# A nanobody against the UPF0235 protein MGEO_18590

An arginine on a β-strand, long and positively charged among mostly uncharged neighbors, is the most distinctive residue of this site on MGEO_18590, a UPF0235 protein from Rhodobacterales. The binder is a 120-residue nanobody, numbered sequentially along its chain rather than by an antibody scheme. All structures and binding effects described here are inferred by computation, not observed in experiments.

Target sequence, possibly one domain of the protein: MSKNSLASFAQSGATLAVRVTPNARANKVEIEDETIKISVTAPPADGKANAAVIKLLSKALGVAKTRLNLVQGHKGRDKVFRLD

Starting nanobody: QVQLQESGGGLVQPGGSLRLSCAASGLTSNNTIMSWYRQAPGKERELVATTGSYGDDTQYADSVKGRFTISRDNAKNTVSLQMNSLKPEDTAVYYCNLERIRGAFVVPYWGQGTQVTVSS

Co-folded model of the target and the binder:
Amino acid sequence: MSKNSLASFAQSGATLAVRVTPNARANKVEIEDETIKISVTAPPADGKANAAVIKLLSKALGVAKTRLNLVQGHKGRDKVFRLD
Amino acid sequence: QVQLQESGGGLVQPGGSLRLSCAASGLTSNNTIMSWYRQAPGKERELVATTGSYGDDTQYADSVKGRFTISRDNAKNTVSLQMNSLKPEDTAVYYCNLERIRGAFVVPYWGQGTQVTVSS
């Protein structure tokens, strides 16, 4: 998992759409077909996958976790974040 | 092309209420994030409230929590902001924002803004 691999997306006020795969074999952040794909080993249970996604995404962006706010897809795999 | 039209701004006394509305035309998908921003004179534009495509994921600025409510009606392609218990510091131009989501790529659209003035 590469720190700052998505740093070019880390603009204040940006909206970031991601596709999440829970219960994955490994934690992974990648871009495929202009889509940010995030794999987490955490289960899809309420809160666990979301917390893992925030941790991975914040590291990839090079920003504090508290700057990420989930604005869509609380229970779904297609999630949208706003970066403060 | 997507166009946004705001309405509902005006002059109101402290403690009063206003309801802003924003109608989107030219929209081909509901995969959108809709938000209200505001900009007071001499200040940077700030996010006030945001809502996801289905209206069930909402976020508010700390300064407006408990007083403002964002809602959207996808049948009418509108987003609204109910503003209660208004204070002089809420005085600003309020802008409707729509972000169309295409993969990781986001295409923003802005309204012209509507003035809200809270004054004795």

Each round mutates the parent sequence, meaning the best design so far, and is compared with it. Mutations are always in the nanobody. The starting design has no reliably modelled position on the target.

## CDR3 and CDR2

Round 1 puts asparagine in place of Glu99, in CDR3, and comes out behind in the prediction. The side chain becomes shorter and loses its charge, but neither version docks convincingly, so there are no contacts to explain the difference.

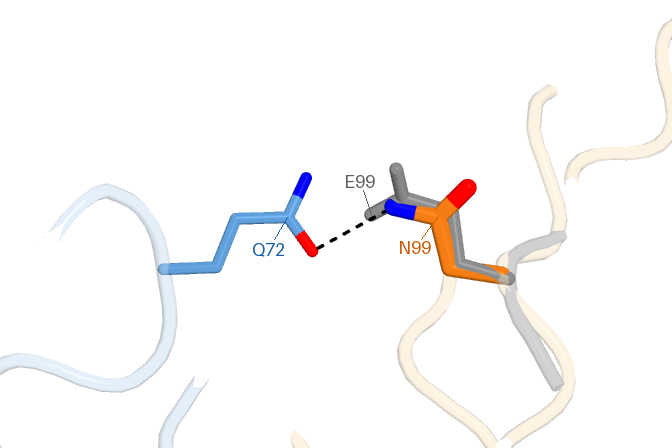
Asparagine in place of Glu99, with the old binder laid onto the new pose, the old side chain gray, the new one orange and the target's Gln72 blue. Dashes in these pictures mark polar contacts in a single prediction; the discussion ignores those that don't recur across predictions.

In round 2, tyrosine in place of Gly52, in CDR2, is computed to be unfavorable. A large ring replaces the smallest and most flexible residue. Placement on the target stays uncertain, leaving the cause open.

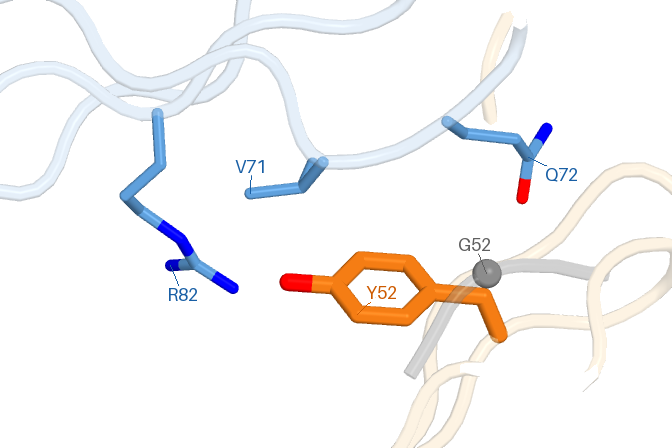
Tyrosine in place of Gly52, with the target's Val71, Gln72 and Arg82.

Leucine in place of Gln59, also in CDR2, comes out ahead in the prediction for round 3. The nanobody now takes up a defined pose, with Leu59 resting against the target's Asn69, Val71 and Arg82. A nonpolar side chain plausibly suits the valine and the hydrocarbon stem of the arginine better than an amide does. This design becomes the parent sequence.

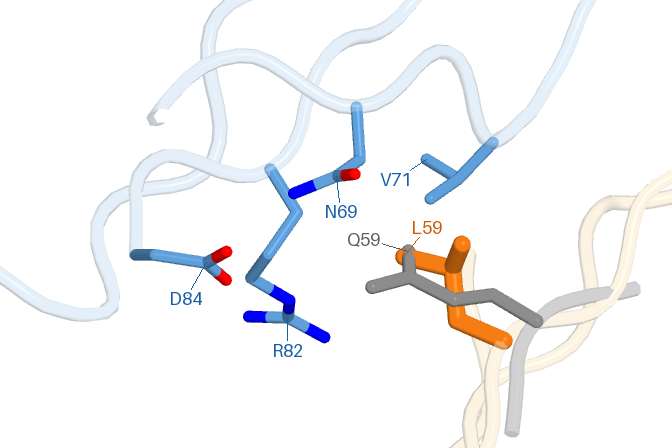
Leucine in place of Gln59, with the target's Asn69, Val71, Arg82 and Asp84.

## CDR1 and the target's Gln72

Round 4 tries leucine in place of Thr32, in CDR1, and is computed to be unfavorable. Both side chains only graze the target's Gln72, while the nanobody's Thr50 loses its packing against the target's Val71. The extra bulk seems to disturb the fit nearby without finding a surface of its own.

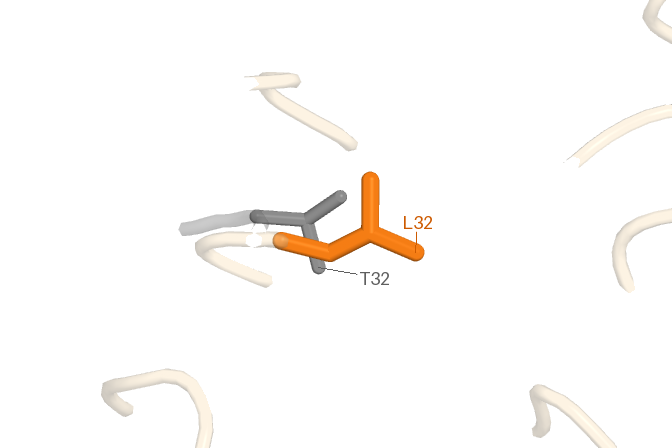
Leucine in place of Thr32, with no target residue near enough to be drawn.

Round 5 combines threonine in place of Asn31 with asparagine in place of Leu59, and comes out far behind in the prediction. In the parent sequence, Asn31 hydrogen-bonds to the target's Gln72 and Leu59 covers the patch around Val71; the variant has no dependable pose. A polar residue at 59 may undo the gain of round 3, but the two effects cannot be separated.

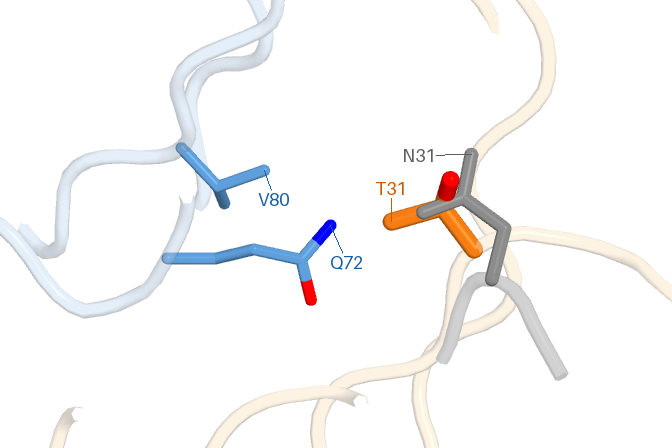
Threonine in place of Asn31, with the variant laid onto the earlier pose beside the target's Gln72 and Val80.

Tyrosine in place of Ile33, in CDR1, is computed to be strongly unfavorable in round 6. The isoleucine fits against the target's Gln72 and Val80, and with tyrosine the model no longer places the nanobody reliably. The space probably suits a compact aliphatic group better than a long ring with a polar tip.

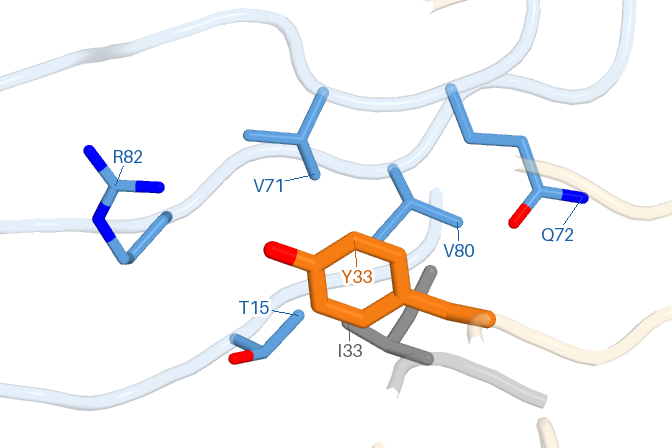
Tyrosine in place of Ile33, with the target's Thr15, Val71, Gln72, Val80 and Arg82.

## Around the target's Arg82 and Gln72

With lysine in place of Glu99, round 7 comes out far behind in the prediction. The glutamate hydrogen-bonds to the target's Thr15 and forms a salt bridge with its Arg82, whereas the lysine variant has no settled pose. Lysine cannot accept a hydrogen bond through its charged tip and would probably repel the arginine.

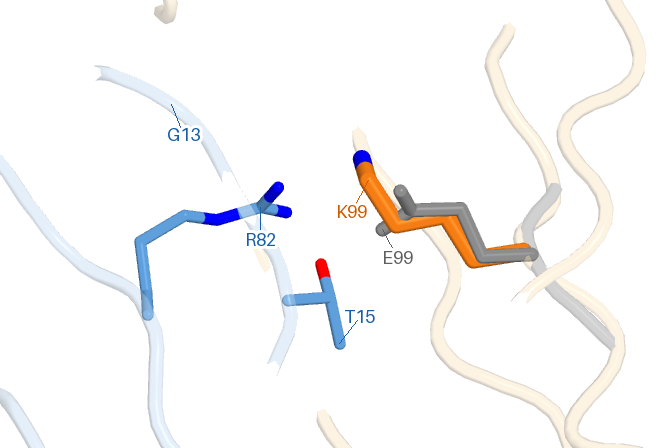
Lysine in place of Glu99, with the variant laid onto the earlier pose beside the target's Gly13, Thr15 and Arg82.

Round 8 pairs tyrosine in place of Ile33 with threonine in place of Ser53, in CDR2, and is computed to be strongly unfavorable. In the parent sequence, Ser53 makes backbone and side-chain hydrogen bonds with the target's Gln72, which Ile33 also touches. The variant's docking is uncertain. Since Tyr33 alone has a similar effect, this says little about threonine at 53.

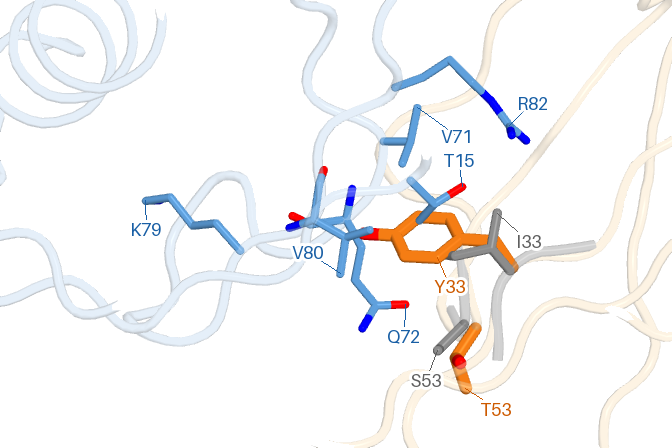
Tyrosine in place of Ile33 and threonine in place of Ser53, with the target's Thr15, Val71, Gln72, Lys79, Val80 and Arg82, the variant laid onto the earlier pose.

In round 9, glutamate in place of Asp57, in CDR2, together with tyrosine in place of Gly103, in CDR3, comes out far behind in the prediction. Asp57 lies against the target's Val71 and Gln72 and hydrogen-bonds to the backbone of Gly73, while Gly103 just brushes the target's Ala17, Glu34 and Thr35. No reliable pose remains. Swapping glycine for a ring is the more drastic change and could crowd or reshape the loop, but neither mutation is tested alone.

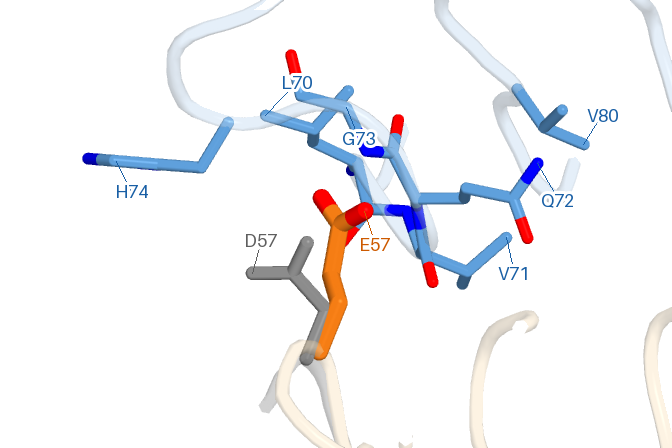
Glutamate in place of Asp57, with the variant laid onto the earlier pose beside the target's Leu70, Val71, Gln72, Gly73, His74 and Val80.

Aspartate in place of Glu99 is computed to be unfavorable in round 10. It keeps the negative charge, yet the pose becomes uncertain, and with it the glutamate's links to the target's Thr15 and Arg82. Aspartate is one carbon shorter, which suggests that reach matters along with charge.

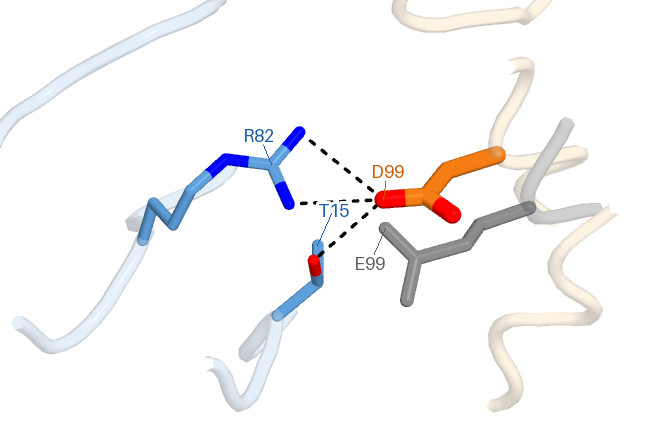
Aspartate in place of Glu99, with the target's Thr15 and Arg82.

## The target's Thr15 strand and His74 loop

Round 11, alanine in place of Val106 in CDR3, comes out ahead in the prediction. Either residue packs against the target's Thr15, so the differences lie elsewhere. The nanobody's Ala104 gains a backbone-to-backbone hydrogen bond with the target's Ala17, and Ile33 reaches the target's Val71. Meanwhile Leu59 leaves that valine, and the nanobody's Ser35 loses a hydrogen bond to the target's Arg82. The smaller side chain may let CDR3 settle closer to the strand. Ala106 joins the parent sequence.

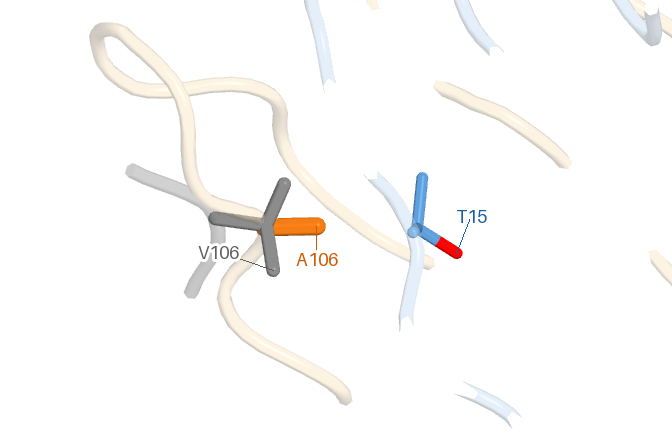
Alanine in place of Val106, with the target's Thr15.

Round 12 brings glutamate in place of Asp57 and leucine in place of Phe105, in CDR3, and is computed to be favorable. Like the aspartate, Glu57 touches the target's Gln72 and hydrogen-bonds to the Gly73 backbone and to His74. It gives up packing on His74 but adds a bond to that residue's backbone, perhaps through its longer reach. Leu105 lies against the target's helical Phe9, as the phenylalanine did.

Elsewhere, the nanobody's Ala104 gains contact with Phe9, and Ala106 forms a backbone-to-backbone bond with the target's Thr15. Leu59 trades the target's Asn69 for Val71, and Asn31 loses its bond to the target's Gln72. Both mutations enter the parent sequence, and neither can take the credit alone. Glu57 is evidently tolerated here, which casts more suspicion on Tyr103 in round 9.

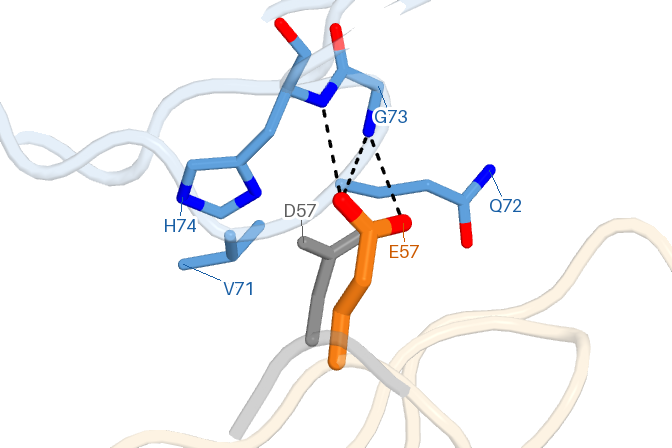
Glutamate in place of Asp57, with the target's Val71, Gln72, Gly73 and His74.

## The CDR2 and CDR3 contact surfaces

Lysine in place of Ser53 comes out about level in the prediction for round 13. The backbone hydrogen bond with the target's Gln72 persists, and packing against that glutamine replaces the serine's side-chain bond. The exchange appears roughly even, and the parent sequence keeps serine.

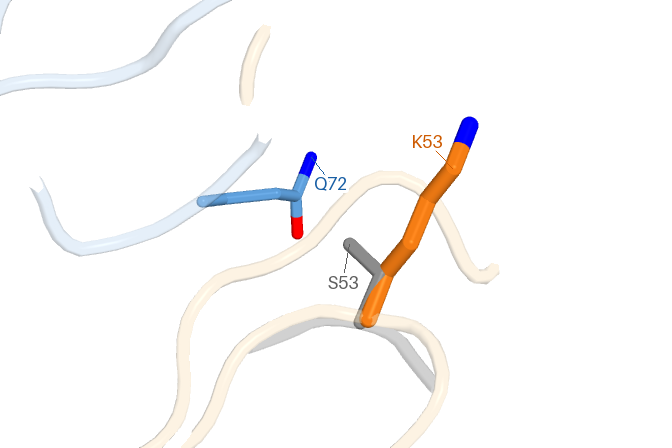
Lysine in place of Ser53, with the target's Gln72.

Round 14 puts asparagine in place of Glu99, now in the current parent sequence, and is computed to be strongly unfavorable. Here the glutamate both hydrogen-bonds to and packs against the target's Thr15, without the earlier salt bridge. With asparagine, the nanobody has no dependable placement. Taken with the lysine and aspartate results, this suggests a need for glutamate's combination of length and an acidic tip.

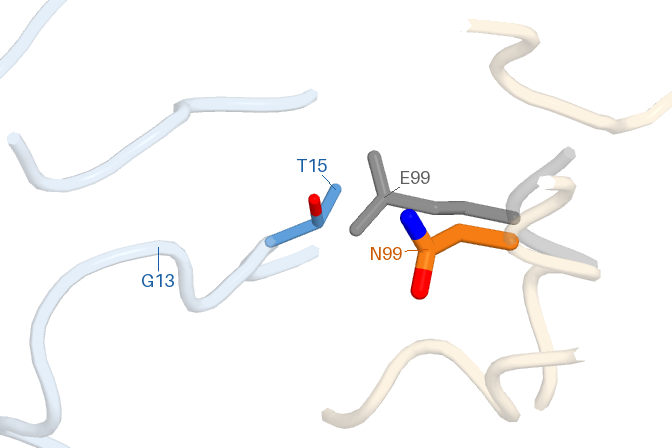
Asparagine in place of Glu99, with the target's Gly13 and Thr15.

In round 15, aspartate in place of Tyr54, in CDR2, comes out behind in the prediction. The tyrosine has no lasting target contact, and the aspartate only skims the target's Gln72. The nanobody's Asn31, Gly52 and Leu59 gain contacts with the target's Gln72, Val71 and Asn69, respectively. CDR3, however, loses the packing of Glu99 on Thr15, the contact of Ala104 with Phe9 and the backbone bond of Ala106 to Thr15. Those losses seem to outweigh the gains, though why position 54 causes the shift is unclear.

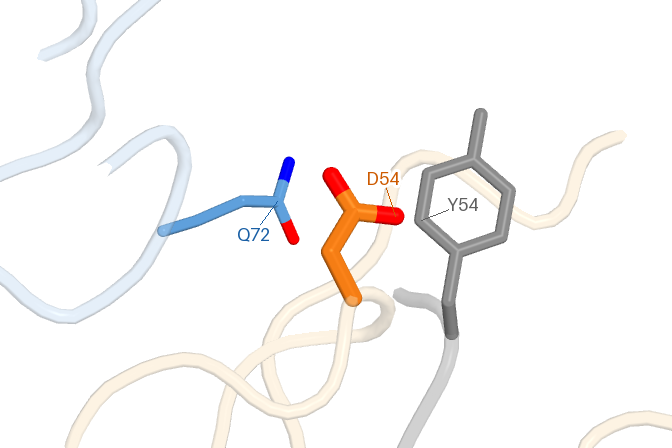
Aspartate in place of Tyr54, with the target's Gln72.

Asparagine in place of Gly103 is computed to be roughly neutral in round 16. Where glycine only brushes the target's Ala17 and Glu34, asparagine packs against Glu34 and hydrogen-bonds to it. The added contact may be offset by lost loop flexibility or the cost of displacing water. The parent sequence retains glycine.

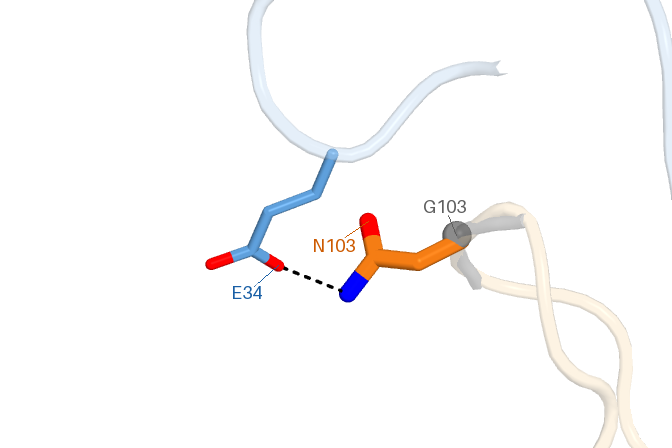
Asparagine in place of Gly103, with the target's Glu34.

## The whole interface

The best design overall is that of round 12, carrying Glu57, Leu59, Leu105 and Ala106. It comes out far ahead of the start in the prediction, and its interface is modelled with moderate confidence.

Final nanobody: QVQLQESGGGLVQPGGSLRLSCAASGLTSNNTIMSWYRQAPGKERELVATTGSYGDETLYADSVKGRFTISRDNAKNTVSLQMNSLKPEDTAVYYCNLERIRGALAVPYWGQGTQVTVSS

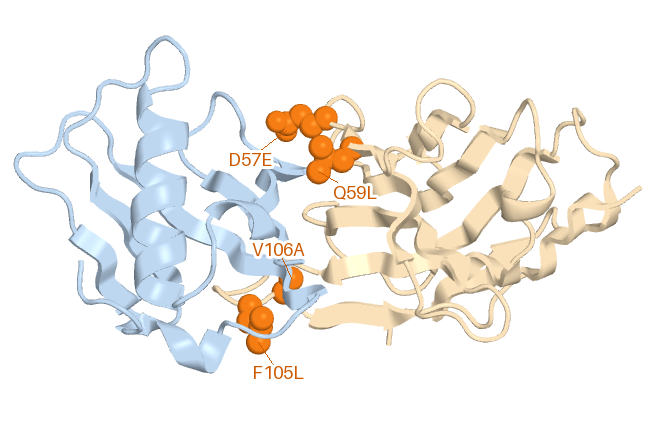
The final complex, with the target pale blue, the nanobody pale orange and the side chains that differ from the start as orange spheres.

## What the target wants from a binder

The predictions favor compact, largely nonpolar side chains over the target's Val71, Val80 and Arg82. The nanobody's Ile33 covers both valines, Leu59 meets Val71, Ile101 meets Val80, and framework Leu47 rests on Arg82. Thr50 packs there too and hydrogen-bonds to the arginine.

Along the target's Gln72, Gly73 and His74, the favored design offers hydrogen-bonding partners: an acidic side chain at nanobody position 57, and the backbone at 53, where serine and lysine fare alike.

In CDR3, the predictions favor glutamate at 99, facing the target's Thr15, and a small residue at 106. Ala104 and Ala106 pair through their backbones with the target's Ala17, Glu34 and Thr15, while Ala104 and Leu105 supply nonpolar cover for its Phe9.

The predictions argue against shortening Glu99 or reversing its charge, against added bulk at nanobody positions 32 and 33, and against aspartate at 54. Less certainly, they disfavor a polar residue at 59 and tyrosine at 52 or 103.